Substitutions in an antibody Fv directed against YoeB

The target was the putative mRNA interferase YoeB from Rhodanobacteraceae.

Target sequence: MARSVKFTDEAWKDYQDWAEDKKTLKKINSLIKDAQRTPNEGLGNPHELSGDLAGFWSRSINKKDRLVYAFDDLCIDVVSCKFHYGDH

Starting Fv, numbered sequentially along each chain: VH: EVQLVQSGAEVKKPGASVKVSCKASGYTFTDQRIHWVRQAPGQGLEWIGYINPRDGKTTYRRKFQGRVTMTADTSTSTVYMELSSLRSEDTAVYYCARAGMPSLFGRPLGYWGQGTLVTVSS VL: DVQVTQSPSSLSASVGDRVTITCRSSQSVSKVFLYNLFSWYLHKPGKAPQLLIYEASNRLSGVPDRFSGSGSGTDFTLTISSLQPEDFATYYCQQREGYTYTFGQGTKVEIK

All structures, and all judgments of whether binding rose, fell or held, were computed rather than measured.

Round 1. Light-chain G98D was likely a setback relative to the starting Fv, the initial reference (the best design so far). Gly98, in CDR-L3, had hydrogen-bonded through its backbone to target Asp52. The variant could not be placed reliably on the target, perhaps because the new carboxylate was repelled by Asp52 or the loop needed the flexibility of glycine.

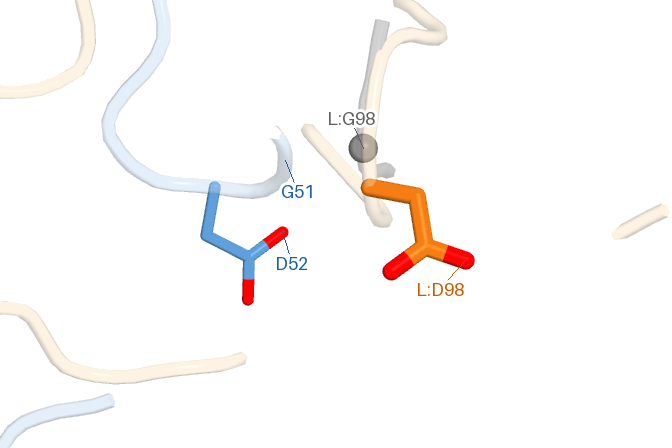
Light-chain G98D is shown with the old residue in gray, the new side chain in orange, and target Gly51 and Asp52 in blue. Dashes in these pictures mark polar contacts in a single prediction; the text goes by what most predictions agree on, which may be fewer bonds.

Round 2. The CDR-L1 substitution F33Y in the light chain was predicted to weaken binding. Phe33 had rested against target Ser80, His84 and Asp87, whereas the variant's binding mode was uncertain. Tyrosine adds only a hydroxyl, which may have lacked room or a hydrogen-bonding partner.

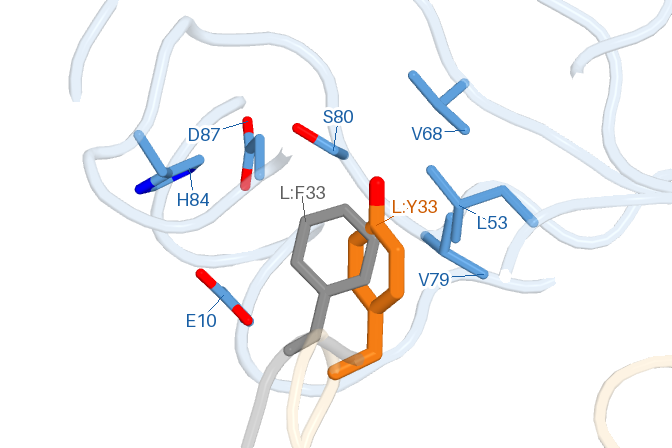
Light-chain F33Y is shown with target Glu10, Leu53, Val68, Val79, Ser80, His84 and Asp87.

Round 3. The complex between the target and the light-chain Y99F variant was modelled as far less tight than that of the reference. In CDR-L3, Tyr99 had lain along target Ser50, Gly51 and Ala54 and hydrogen-bonded to the Gly51 backbone. No dependable structure emerged for the variant, but because phenylalanine keeps the ring, loss of the hydroxyl was the probable cause.

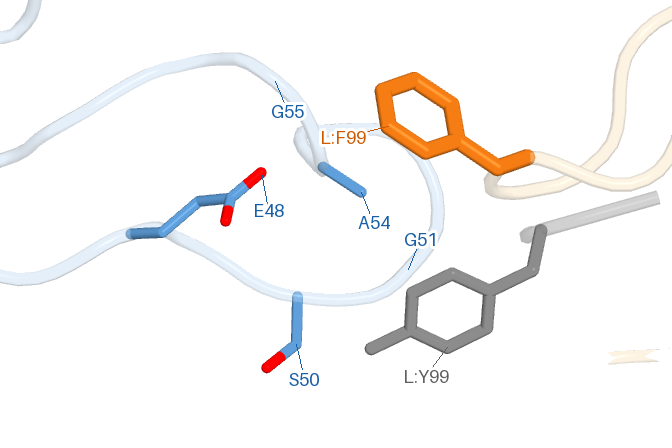
Light-chain Y99F is overlaid on the reference pose, with target Glu48, Ser50, Gly51, Ala54 and Gly55.

Round 4. As a variant of the reference, heavy-chain D31E was predicted to be about equally effective as a binder. Asp31, in CDR-H1, had contacted target Phe71 while sitting near the like charge of target Asp73. The longer glutamate formed a salt bridge with target Arg3 but stayed against Phe71 and close to Asp73, so any repulsion presumably persisted. The substitution was not retained.

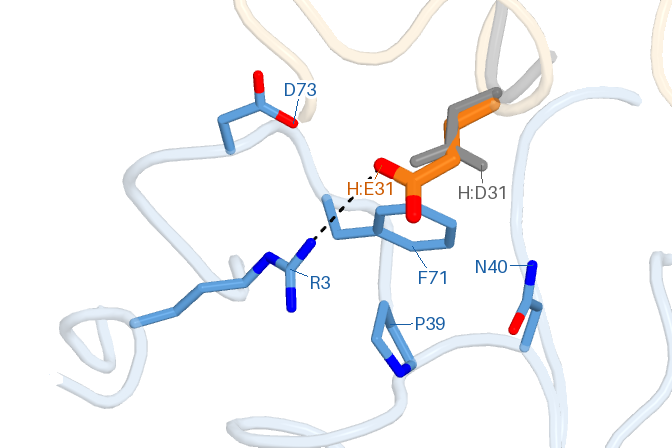
Heavy-chain D31E is shown with target Arg3, Pro39, Asn40, Phe71 and Asp73.

Round 5. Had the binder taken on heavy-chain R33N and R54W with light-chain S30M, the expected result would have been a large loss of binding. In the reference, heavy-chain Arg33 (CDR-H1) formed a salt bridge with target Glu48, heavy-chain Arg54 (CDR-H2) leaned on target Trp57, and light-chain Ser30 (CDR-L1) hydrogen-bonded to target Asp52. Removing positive charges and a hydroxyl plausibly suited this acidic surface poorly, although the variant's contacts were unresolved and the effects could not be separated.

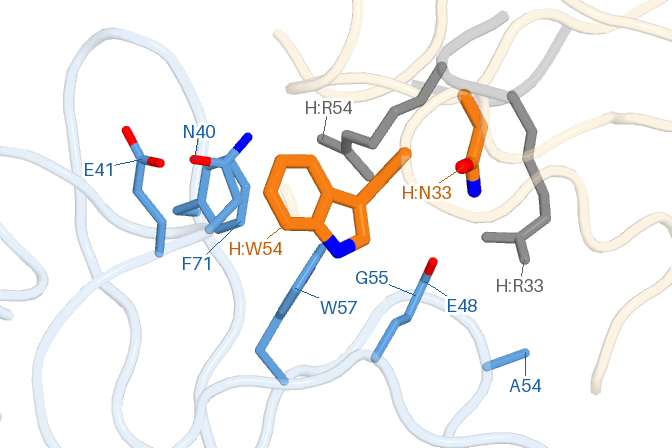
Heavy-chain R54W and R33N are shown with target Asn40, Glu41, Glu48, Ala54, Gly55, Trp57 and Phe71.

Round 6. There was reason to expect that heavy-chain R33T alone made binding much weaker. The variant had no well-defined placement, and a short, neutral threonine could not reproduce the salt bridge from Arg33 to target Glu48. Loss of this charge pair could also have contributed to the outcome of round 5.

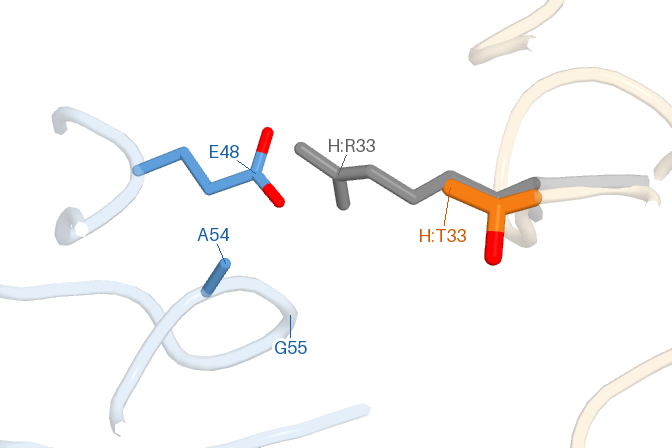
Heavy-chain R33T is overlaid on the reference pose, with target Glu48, Ala54 and Gly55.

Round 7. Heavy-chain F105R was likely an improvement, and the variant became the reference. Phe105, in CDR-H3, had packed against the target strand residues Phe56 and Val79. Arginine instead touched target Thr8 and formed a salt bridge with Asp77, which may have outweighed the lost nonpolar contacts. Elsewhere, heavy-chain Pro102 gained contact with target Cys75, and light-chain Phe33 with target Leu53 and Val68. Heavy-chain Ser103 lost its packing and backbone hydrogen bond to Asp77, and heavy-chain Arg54 left target Trp57.

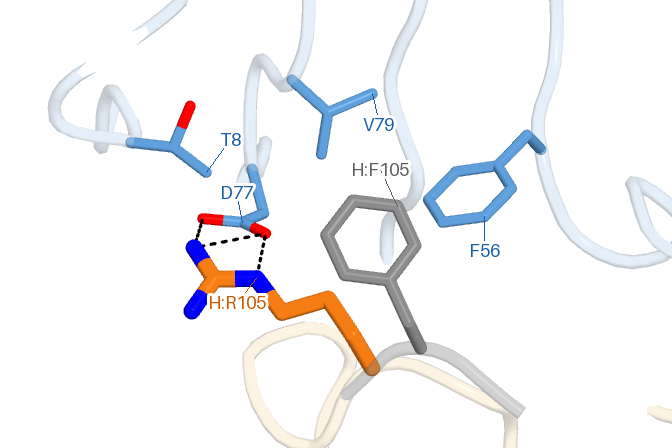
Heavy-chain F105R is shown with target Thr8, Phe56, Asp77 and Val79.

Round 8. The CDR-L1 substitution L34G in the light chain was computed to strengthen binding and was carried forward with F105R. Leu34 had only grazed target Glu10, and glycine made no persistent contact. The benefit was probably indirect: a more flexible loop may have let other residues settle, since light-chain Val32 and heavy-chain Arg105 both gained contact with target Phe56.

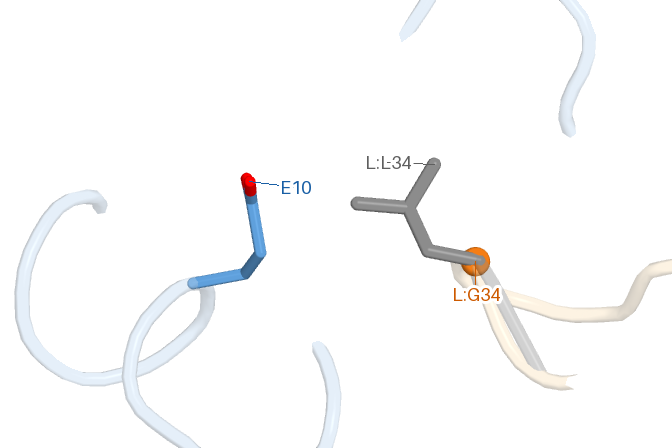
Light-chain L34G is shown with target Glu10.

Round 9. The complex with the light-chain L37A variant was predicted to be less tight than that of the reference. Leu37, in CDR-L1, had lain against target Asp52, which alanine was apparently too short to reach. Light-chain Arg96 also lost its hydrogen bond to the target Gly51 backbone. In the heavy chain, Arg107 lost contact with target Gly55 and Arg105 shifted from target Phe56 to Thr8, suggesting that the leucine helped steady the wider interface.

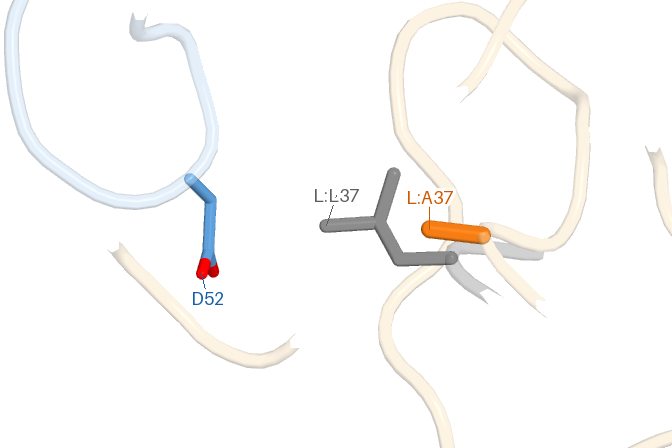
Light-chain L37A is shown with target Asp52.

Round 10. As a variant of the reference, heavy-chain R54Y was a weaker binder in the predictions. Arg54 lay against target Trp57 again in the current reference, whereas tyrosine found no lasting partner. A flexible, positive side chain seemed to suit this site, near target Glu48, better than a rigid ring.

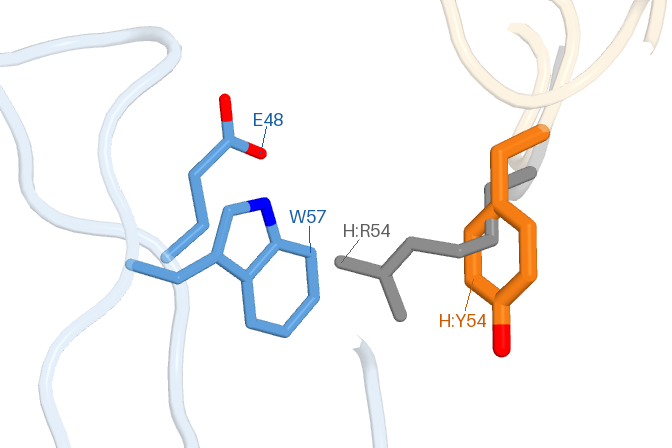
Heavy-chain R54Y is shown with target Glu48 and Trp57.

Round 11. Had the binder adopted heavy-chain T28H with light-chain F33N and L37Y, predicted binding would have fallen sharply. Heavy-chain Thr28, in CDR-H1, had hydrogen-bonded to target Asp73 through backbone and side chain. Light-chain Phe33 had covered target Leu53, Phe56, Val68, Val79 and Ser80, and light-chain Leu37 had met target Asp52. Asparagine seemed a poor match for that largely nonpolar patch, but the variant gave no trustworthy structure and no single substitution could be blamed.

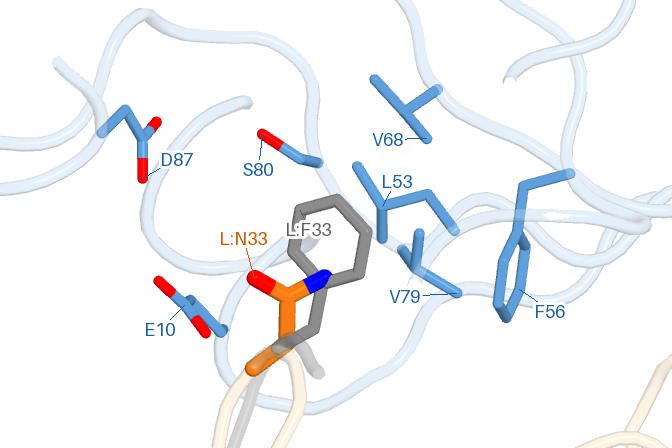
Light-chain F33N is shown with target Glu10, Leu53, Phe56, Val68, Val79, Ser80 and Asp87.

Round 12. There was reason to expect that heavy-chain D31Y, P102F and R105F together made binding stronger, and all three entered the reference. Asp31 had hydrogen-bonded to target Asn40 and touched Phe71, still near the negative Asp73. Tyrosine removed that charge conflict, spread across target Phe71, Asp72 and Asp73, and hydrogen-bonded to Arg3. In CDR-H3, Pro102 had contacted target Ala70, Phe71, Asp72, Cys75 and Asp77, whereas its replacement held no stable contact. The restored heavy-chain Phe105 gave up the Asp77 salt bridge and lay against target Phe56 and Val79. Heavy-chain Leu104 gained contact with target Phe56 and Asp77, and heavy-chain Arg107 hydrogen-bonded to the target Gly55 backbone. Light-chain Val32 and Phe33 withdrew from target Phe56, the latter also from Val68. The new tyrosine and the repacked CDR-H3 were both plausible sources of the gain, but neither was isolated.

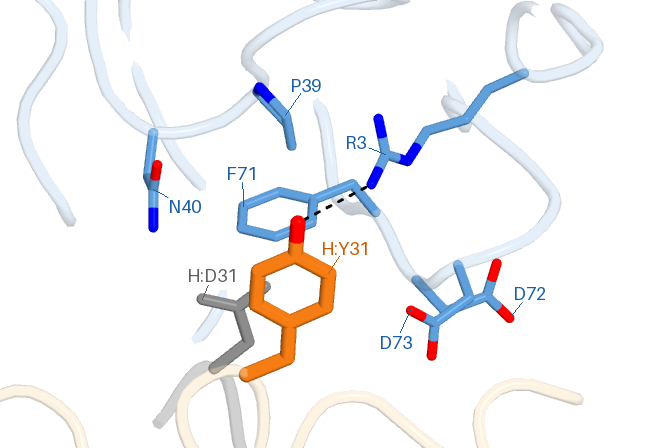
Heavy-chain D31Y is shown with target Arg3, Pro39, Asn40, Phe71, Asp72 and Asp73.

Round 13. Heavy-chain R107Q combined with light-chain F33I and Y99A was likely a major setback. Heavy-chain Arg107 had touched target Gly55 and hydrogen-bonded to its backbone. In the light chain, Phe33 had contacted target Val79 and Ser80, and Tyr99 had contacted target Ala54. The variant's geometry was uncertain. Its decline agreed with the sensitivity of both aromatic positions in rounds 2 and 3, leaving the share of R107Q unknown.

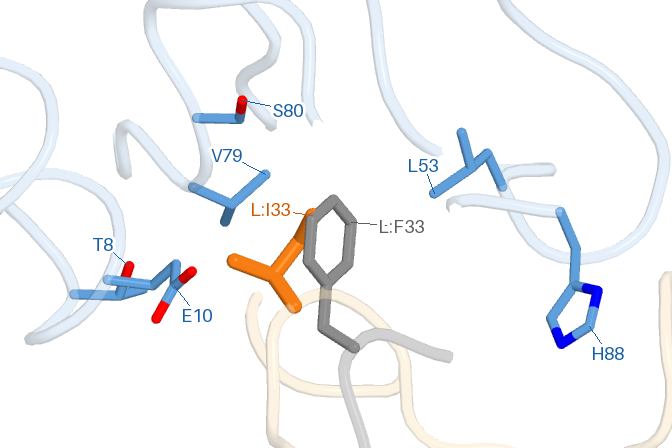
Light-chain F33I is shown with target Thr8, Glu10, Leu53, Val79, Ser80 and His88.

Round 14. The heavy-chain substitutions T28Y and Y31R in CDR-H1, with F105Q in CDR-H3, were predicted to weaken binding greatly. They removed the threonine hydroxyl that bonded to target Asp73, the tyrosine ring over target Phe71 to Asp73, and the phenyl ring against target Phe56 and Val79. No reliable complex was obtained, and any of these losses could have mattered.

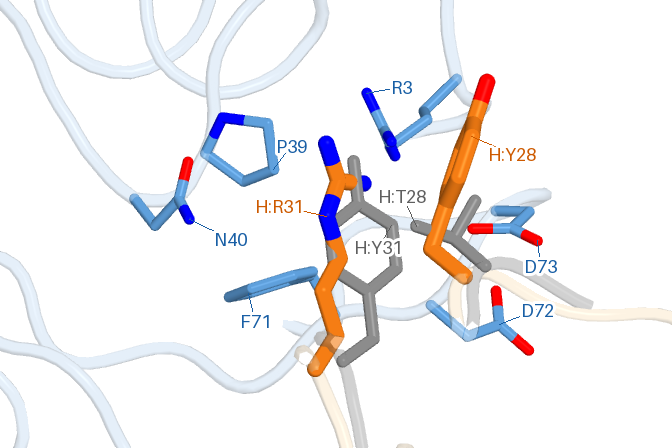
Heavy-chain Y31R and T28Y are shown with target Arg3, Pro39, Asn40, Phe71, Asp72 and Asp73.

Round 15. The complex with the heavy-chain Y27R variant was computed to be far less tight than that of the reference. Tyr27, in CDR-H1, had only brushed target Asp73, and the variant could not be positioned with confidence, so the contacts did not explain the result. The ring may have supported the shape of its own loop.

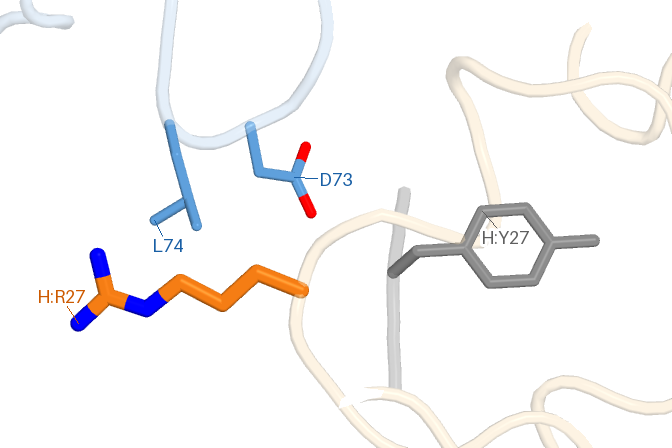
Heavy-chain Y27R is shown with target Asp73 and Leu74.

The best design overall was that of round 12, predicted to bind far better than the starting Fv. It carried heavy-chain D31Y and P102F and light-chain L34G, with heavy-chain position 105 returned to phenylalanine.

Final Fv: VH: EVQLVQSGAEVKKPGASVKVSCKASGYTFTYQRIHWVRQAPGQGLEWIGYINPRDGKTTYRRKFQGRVTMTADTSTSTVYMELSSLRSEDTAVYYCARAGMFSLFGRPLGYWGQGTLVTVSS VL: DVQVTQSPSSLSASVGDRVTITCRSSQSVSKVFGYNLFSWYLHKPGKAPQLLIYEASNRLSGVPDRFSGSGSGTDFTLTISSLQPEDFATYYCQQREGYTYTFGQGTKVEIK

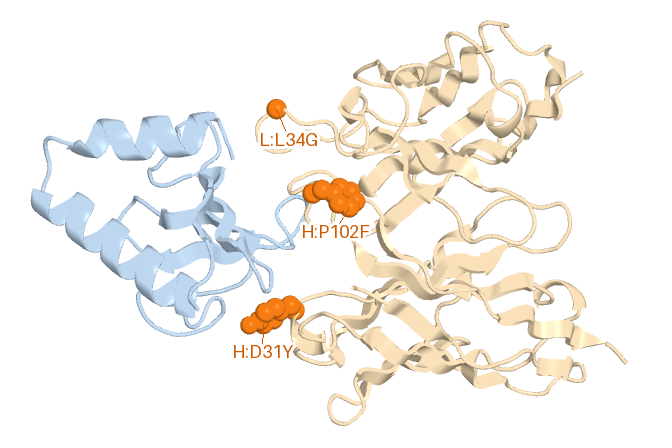
The final complex is shown with the target in pale blue, the binder in pale orange, and side chains that differ from the start as orange spheres.

In the heavy chain, the predictions favored arginines at positions 33 and 54, both paired with target Glu48 in the final model and the latter also resting on Trp57. The target segment from Phe71 to Asp73 was best met by a small hydrogen-bonding residue at heavy-chain position 28 and a neutral aromatic at 31, although the evidence for Thr28 and Tyr31 came from combined substitutions. Heavy-chain Leu104 and Phe105 supplied nonpolar cover around target Phe56, with heavy-chain Arg107 bonding to the adjacent backbone. Position 105 also accommodated an arginine directed at target Asp77.

In the light chain, the predictions favored surrounding target Asp52 with the Ser30 hydroxyl, the Gly98 backbone and the aliphatic Val32 and Leu37, while light-chain Arg96 bonded to the target backbone. They preferred phenylalanine at position 33, glycine at 34 and tyrosine at 99. They disfavored adding an acid beside target Asp52, shortening light-chain Leu37, exchanging phenylalanine and tyrosine at light-chain positions 33 and 99, and replacing heavy-chain Arg33 or Arg54. Arginine in place of heavy-chain Tyr27 was also strongly disfavored, even though that tyrosine scarcely met the target.